The next-to-last residue of the target, a cupin domain-containing protein from Haloprofundus, is a glutamate, and in the starting model it lay among basic side chains from both halves of an antibody Fv. The surrounding site was rich in acidic loops.

Target sequence: MYSRINLADVDAHEADVADAHVKPVGYHLRPAQMRPNVWTFERGESTPSHYQEQQEELYAVLDGRFEFRIEDETLELVPDDYVVVEPQARRRLTAVESGTVLVVGAPNVKDDGVVLDEE

Starting Fv: VH: QVQLVQSGAEVKETGESLNISCKVSGNGFIHYWISWVRQMPGNGLEWMGRILGLDSVTNYRPSFQGHVTISADKSTSTAYLQWRSLKASDTAMYYCARKDTRFSGFLAPVAALDIWGQGTMVTVSS VL: EIVMTQSPLTLPVTPGAPASISCRSSQSFKSRYLSRRRDWYLQKPGQSPQLLIYLVSKRASGVPDRFSGSGSGTDFTLKISRVEAEDVGVYYCMQNTKISDFGQGTRLEIK

Folding the sequences together gives this model.
Amino acid sequence: MYSRINLADVDAHEADVADAHVKPVGYHLRPAQMRPNVWTFERGESTPSHYQEQQEELYAVLDGRFEFRIEDETLELVPDDYVVVEPQARRRLTAVESGTVLVVGAPNVKDDGVVLDEE
Amino acid sequence: QVQLVQSGAEVKETGESLNISCKVSGNGFIHYWISWVRQMPGNGLEWMGRILGLDSVTNYRPSFQGHVTISADKSTSTAYLQWRSLKASDTAMYYCARKDTRFSGFLAPVAALDIWGQGTMVTVSS
Amino acid sequence: EIVMTQSPLTLPVTPGAPASISCRSSQSFKSRYLSRRRDWYLQKPGQSPQLLIYLVSKRASGVPDRFSGSGSGTDFTLKISRVEAEDVGVYYCMQNTKISDFGQGTRLEIK
């Protein structure tokens, strides 16, 4: 058994918790163990500082260029960079150039993200 | 069923100290900001400040900083609002209210003051 | 600190008629998602405030669909399509971020 979707067939939605749009591929694929989503950012757009309580997250840059602050470190990411972020590590992702990031969290746990700033 | 239960009404004199409480029933205190909101007689709502249950990080409206202290005890799921020295102008109704910090994916379930305490009336006479 | 200005401050309404309350913030955030942190609360006589609308336009649980919110930037609106007697009270808008601010309130009255 499998499920399949092409990203071109997925509508983008304004995110509630970040300056970004998201194509919620997980809503279409309905995986049991994973939470996959494709995030799109215009230049200068960013997530808040946040962390996940239980989920480990894979970030894969599909297009663009990003600055990824993880705790006290800052990474520059380009297409085909992959980063795994452990639960509870504080992170903020910012588009230096407009781009697209696949984010896959596991295990699939609701209400797992925690926003750290609102300024 | 989540409730915020506040301590009872207080009648005090100018210069006295006061500590009022807001107990959060149910699970998840560490995931909430608890805000304190003042309503002076005949007036509107005034946000005073907040505290995060997780780590007691606080944010104050600048006009209240130094006049009140907001604290929390996560072992009892209780937030507090304290005065060292009450003024007559502190006479008001005081509410606590919660805001969830959590989100799922790109959705915030509710990121607003969704549950309020019943209020604590504080009367300060000279 | 953001000043939230409501209009009108008093709103007498005939039962069954529509009502509209506006709220203007003195500034907006660079962040779009923080700019959308706009709530509406109702305080009925003798009661604690209750959440009606969050994130500009999302209705809180149990809020009738005659209540709707809209807006962007600095201008936000609460609409009641058909006012009922139970809607009497004071309505507050709020910007809901790190340092939060309420509007002055709009008293809705039945005439």

All structures were computed, and each effect came from comparing predicted interfaces rather than from measurement. Numbering runs sequentially along each chain. Binder residues are marked VH or VL, and unmarked residues belong to the target. Each step was compared with the parent sequence, the best design up to that point.

## Step 1: VL Arg32→Leu

VL Arg32, in CDR-L1, formed salt bridges with Glu14 and Glu45 and touched Asp19. With leucine in its place, the Fv was expected to bind more weakly than the parent sequence. Leucine still rested against Asp19 but could not pair with the glutamates, which probably accounted for the loss.

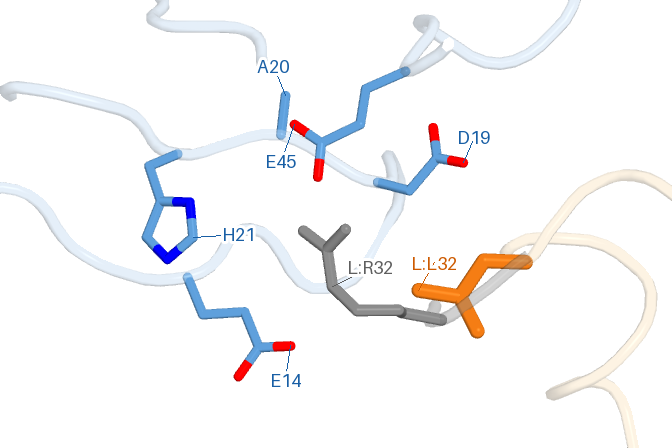
VL Arg32→Leu near Glu14, Asp19 and Glu45, with the old side chain gray, the new one orange and target residues blue. Each close-up shows one of several predicted models, with close polar atoms joined by dashes; some don't hold up in repeat predictions, and the text doesn't count them.

## Step 2: VL Ser31→Thr

The adjacent VL Ser31 hydrogen-bonded to Asp19. With threonine, predicted binding ended up about the same, and serine was kept. Threonine only grazed Asp19, suggesting that the hydrogen bond contributed little.

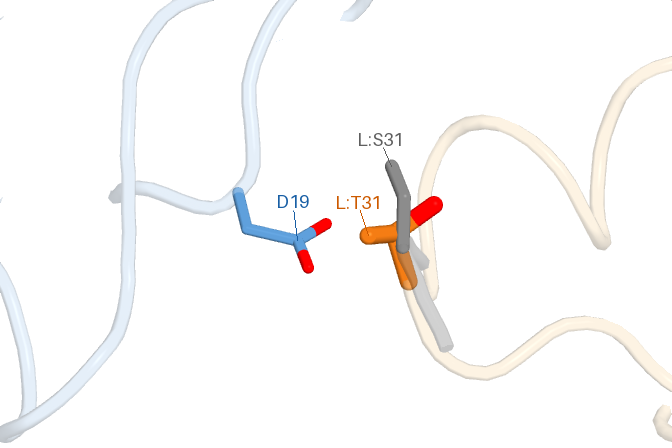
VL Ser31→Thr beside Asp19.

## Step 3: VH Phe103→Leu

VH Phe103, in CDR-H3, lay against Val17, His50, Gly113, Val114 and Val115, while its backbone bonded to Asp112 and Gly113. Predicted affinity fell sharply with leucine. The complex could not be modelled reliably, perhaps because leucine could not replace the broad, flat ring.

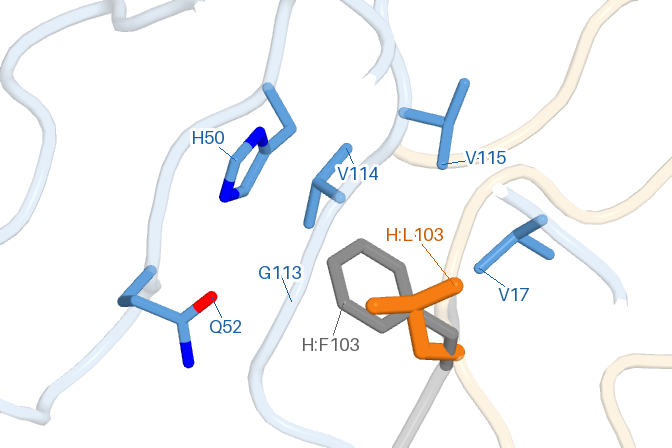
VH Phe103→Leu among Val17, His50 and Val115.

## Step 4: VH Gly105→Ala

VH Gly105 made only glancing contact with Val17, Arg35 and Trp39. The alanine variant registered a large drop in predicted binding. No dependable arrangement of the complex emerged, and the faint original contacts did not explain why.

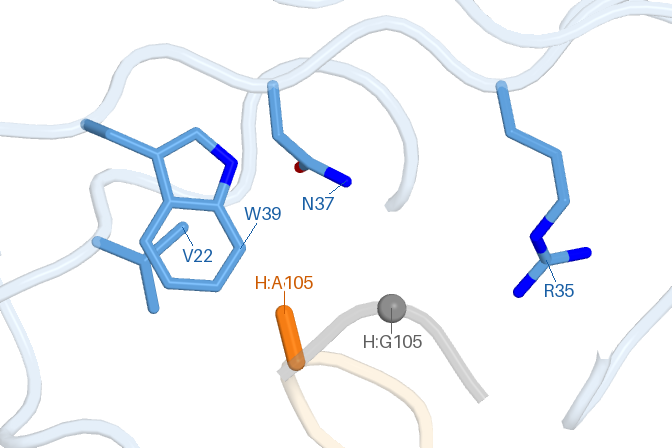
VH Gly105→Ala near Arg35, Asn37 and Trp39.

## Step 5: VH Phe106→Ile and VL Arg36→Phe

VH Phe106 contacted Ala15, Val22, Pro24, Tyr27 and Trp39 and bonded to Asp16 backbone to backbone. VL Arg36 paired with Glu14 and bonded to the Ala15 backbone. Together, the substitutions greatly worsened predicted binding and left the Fv's placement uncertain. The lost charge pair or a poor fit of branched isoleucine could have been responsible.

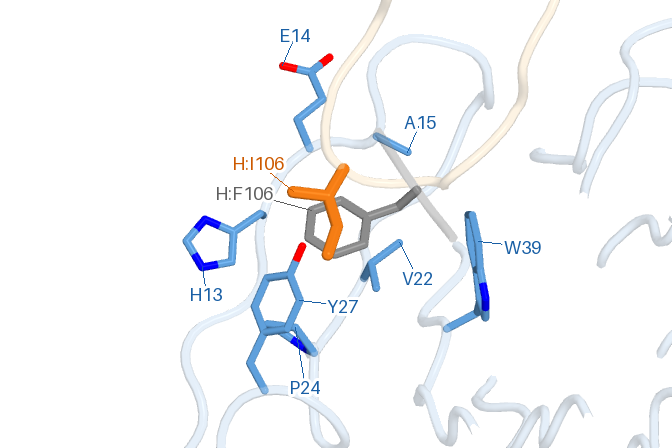
VH Phe106→Ile near Ala15, Val22, Tyr27 and Trp39.

## Step 6: VH Phe103→Ile

Isoleucine next replaced the ring of VH Phe103, which lay among Val17, His50 and Val115. Set against the parent sequence, this variant was a far weaker binder in the prediction. Again there was no trustworthy structure, so hydrophobicity alone seemed insufficient here.

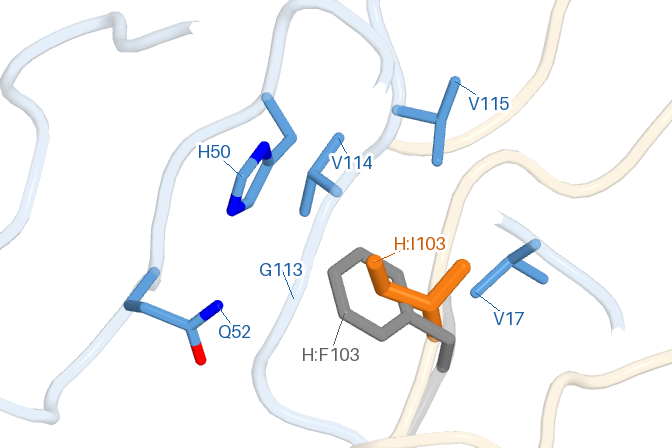
VH Phe103→Ile among Val17, His50 and Val115.

## Step 7: VH Leu107→Lys

VH Leu107, also in CDR-H3, brushed Asp16, Val17 and Tyr27. The lysine variant was expected to bind more tightly, and it became the parent sequence. Lysine itself scarcely reached Asp16, but VH Leu54 gained contact with Tyr51, VH Asp55 with Arg90 and VH Phe103 with Pro48, while VH Phe106 left Trp39. Positive charge near an acidic loop may have helped the Fv settle differently.

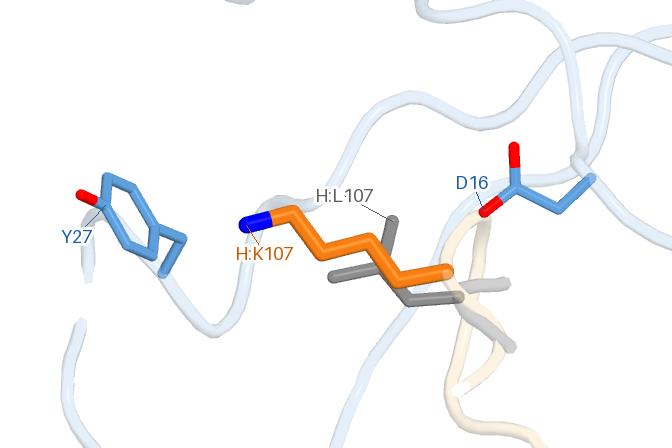
VH Leu107→Lys near Asp16 and Tyr27.

## Step 8: VH Arg102→Lys

VH Arg102 rested against Asp111. With lysine, the modelled Fv ended up binding much worse. This was despite a new salt bridge to Glu53 and a hydrogen bond to the Asp111 backbone. VH Ser104 lost its bond to the Asp111 side chain and VH Asp55 its bridge to Arg90, so arginine may have helped position the surrounding loops.

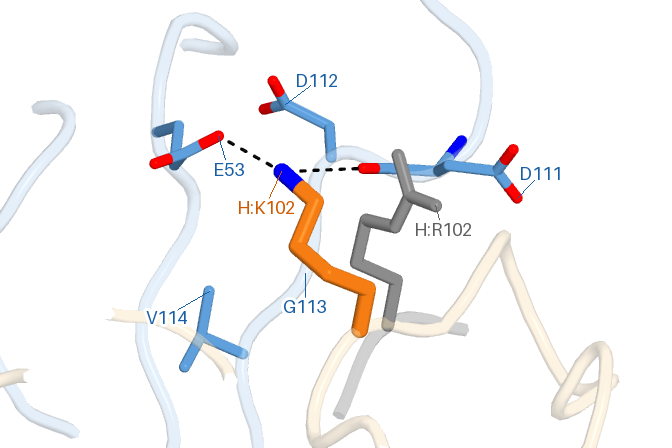
VH Arg102→Lys near Glu53 and Asp111.

## Step 9: VH Asp55→Glu and VL Arg36→Gly

VH Asp55, in CDR-H2, paired with Arg90, and VL Arg36 held Glu14 and the Ala15 backbone. Predicted affinity decreased steeply with the double substitution. Glutamate preserved the bridge to Arg90, whereas glycine made no lasting contact. Loss of the arginine was the likelier cause, although neither change was tested alone.

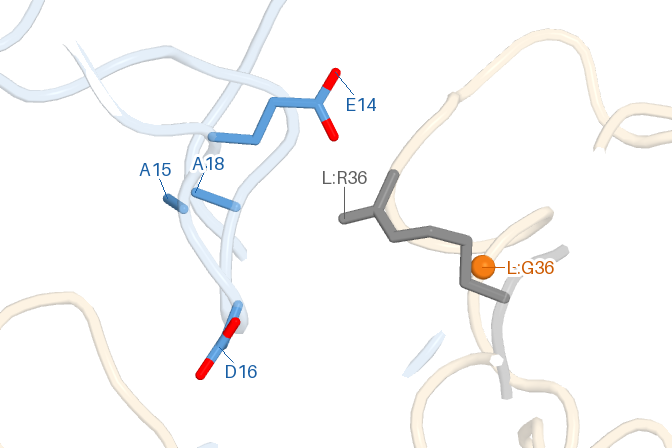
VL Arg36→Gly near Glu14 and Ala15.

## Step 10: VH Lys99→Arg and VL Arg37→Glu

VH Lys99 and VL Arg37 both formed salt bridges with Glu118, and the latter also bonded to the Asp16 backbone. The variant showed a decline in predicted binding. Neither new residue engaged the target steadily, and VH Arg50 also let go of Glu118. Placing a glutamate in this basic cluster plausibly disrupted it, but the effects of the two substitutions could not be separated.

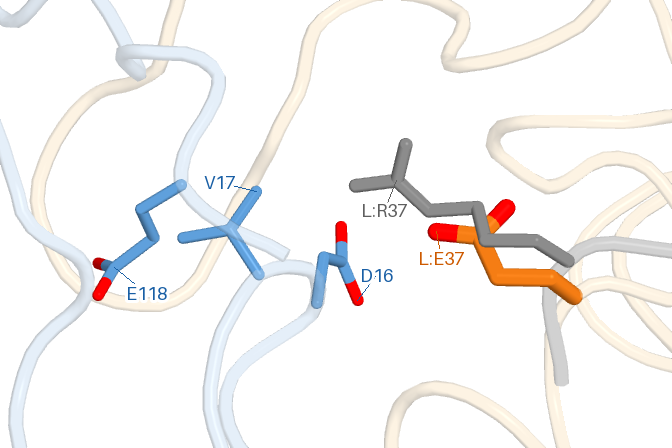
VL Arg37→Glu near Asp16 and Glu118.

## Step 11: VH Phe106→Gly

VH Phe106 now touched His13, Val22 and Pro24 and retained its backbone bond to Asp16. Glycine improved predicted binding and was carried forward. The bond to Asp16 survived, while VH Gly105 and VH Lys107 both gained contact with His13. Removing the bulky side chain apparently let the loop approach that residue more closely.

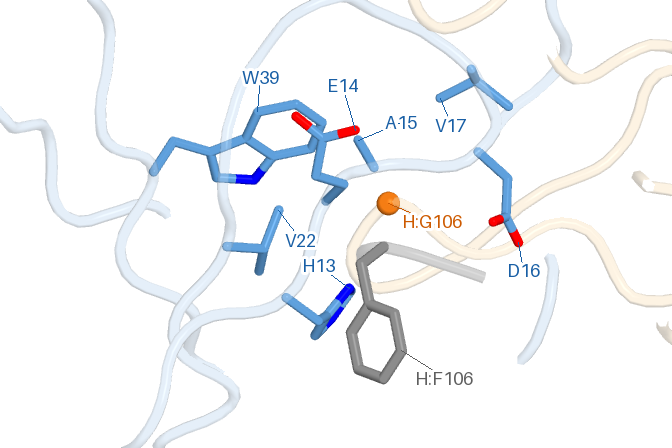
VH Phe106→Gly near His13, Asp16 and Val22.

## Step 12: VH Thr101→Asn and VL Tyr33→Arg

VH Thr101 bonded to Val115 backbone to backbone. VL Tyr33 covered Asp16, Val17 and Ala18 and bonded to Asp19 through the backbone. Compared with the parent sequence, the variant was a much weaker predicted binder. Asparagine added contacts with Val115, but arginine failed to cover Asp16, and VL Arg37 lost its bond there too. A looser hold on this loop may have been the cause, though either substitution could have contributed.

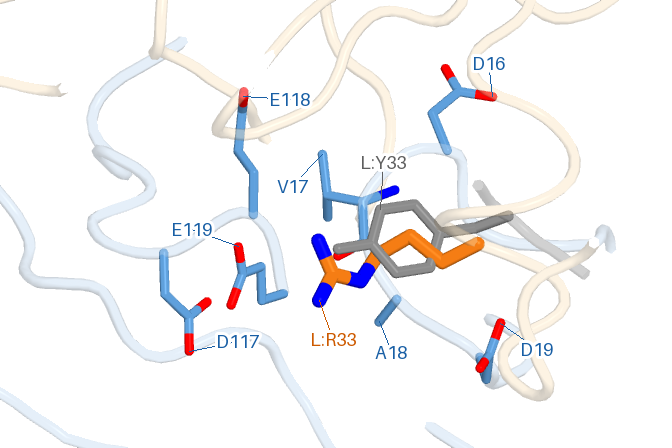
VL Tyr33→Arg near Asp16, Val17, Ala18 and Asp19.

## Step 13: VH Ala108→Gly

The backbone of VH Ala108 hydrogen-bonded to Asp16. The glycine variant was expected to bind about as tightly, and alanine stayed. Glycine lost that bond and merely skimmed Asp111, while VH His31 regained packing against Glu53, possibly offsetting the loss.

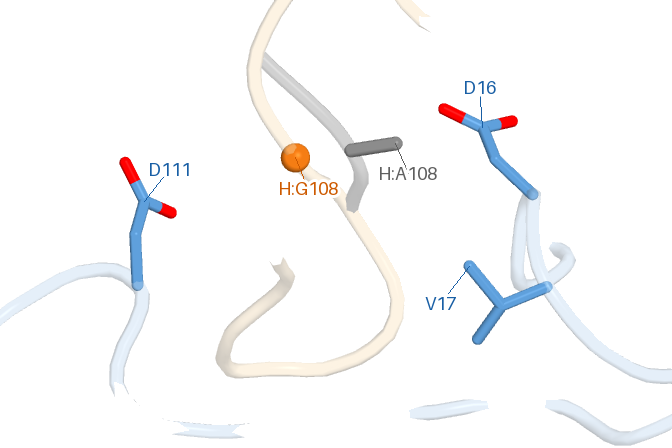
VH Ala108→Gly near Asp16 and Asp111.

## Step 14: VH His31→Asp

VH His31, in CDR-H1, hydrogen-bonded to Glu53 and leaned on Val114. With aspartate, predicted binding ended up far worse. The model found no convincing placement, consistent with repulsion between the new carboxylate and Glu53.

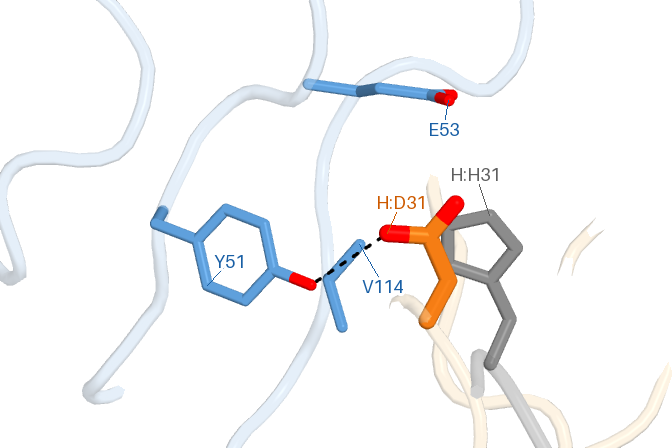
VH His31→Asp near Glu53 and Val114.

## Step 15: VH Phe103→Val

The ring of VH Phe103 now met Val17, Pro48, His50, Gly113 and Val115. Valine greatly decreased predicted affinity. Like leucine and isoleucine, it gave no reliable complex, reinforcing the inference that this surface favored a large aromatic side chain.

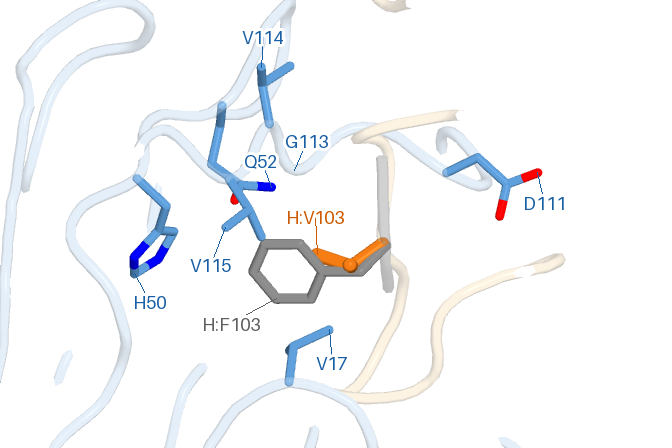
VH Phe103→Val among Val17, His50 and Val115.

## Step 16: VH Gly105→Asp and VH Ala112→Gly

VH Gly105 bonded to His13 through its backbone, while VH Ala112 had no persistent target contact. Predicted binding went up, and both substitutions were kept. Aspartate retained the His13 bond, hydrogen-bonded to Tyr27 and Asn37, and formed a salt bridge with Arg35. VH Gly112 remained out of contact, and VL Lys98 lost its bridge to Glu119.

The new polar contacts were the likely benefit, although aspartate was not tested alone. Alanine at VH 105 could have made none of them, and it had been tried before the neighboring positions changed.

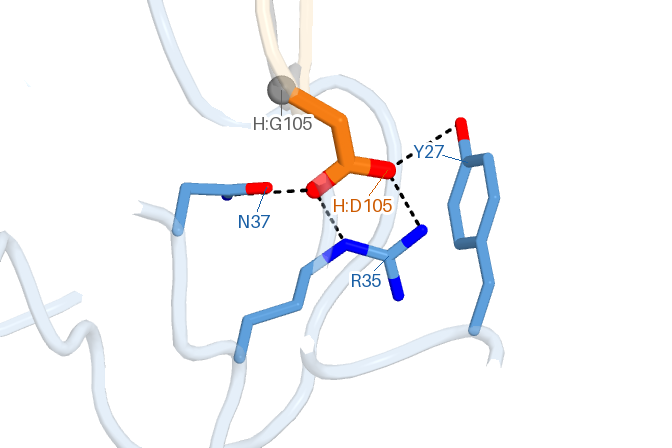
VH Gly105→Asp near Tyr27, Arg35 and Asn37.

## What the predictions favored

The best design carried VH Gly105→Asp, Phe106→Gly, Leu107→Lys and Ala112→Gly. Its interface was modelled with confidence, and it was predicted to bind far better than the starting Fv.

Final sequence: VH: QVQLVQSGAEVKETGESLNISCKVSGNGFIHYWISWVRQMPGNGLEWMGRILGLDSVTNYRPSFQGHVTISADKSTSTAYLQWRSLKASDTAMYYCARKDTRFSDGKAPVAGLDIWGQGTMVTVSS VL: EIVMTQSPLTLPVTPGAPASISCRSSQSFKSRYLSRRRDWYLQKPGQSPQLLIYLVSKRASGVPDRFSGSGSGTDFTLKISRVEAEDVGVYYCMQNTKISDFGQGTRLEIK

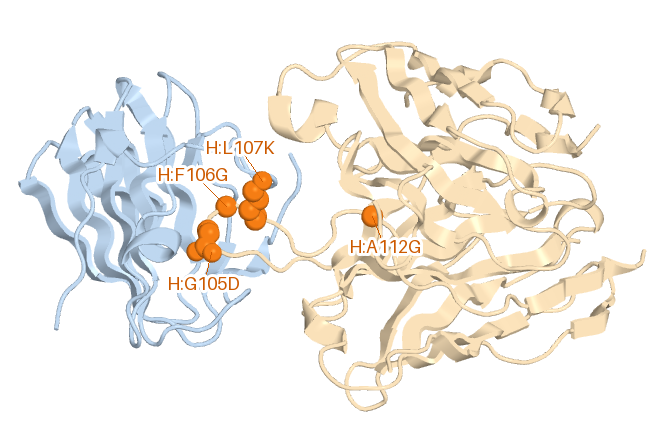
The final complex, with the target pale blue, the binder pale orange and side chains that differ from the start as orange spheres.

The predictions favored a CDR-H3 with phenylalanine at VH 103, against Val17, His50 and Val115, and arginine at VH 102, beside Asp111. Further along, they favored glycine at VH 106 and lysine at VH 107, near His13 and Asp16. Aspartate at VH 105 appeared to suit the polar patch of Tyr27, Arg35 and Asn37.

Elsewhere, the acidic surface favored basic or hydrogen-bonding partners: VL Arg32 for Glu14 and Glu45, and VH His31 for Glu53. Paired substitutions gave less certain support for VL Arg36 at Glu14, VL Tyr33 over Asp16, and the basic cluster around Glu118. VL 31 and VH 108 tolerated small changes.

The models argued against aliphatic side chains at VH 103, alanine at VH 105 in the original loop, removing arginines from CDR-L1, and placing carboxylates opposite the target's glutamates. Even exchanging arginine for lysine at VH 102 was unfavorable, so the shape of a side chain appeared to matter along with its charge.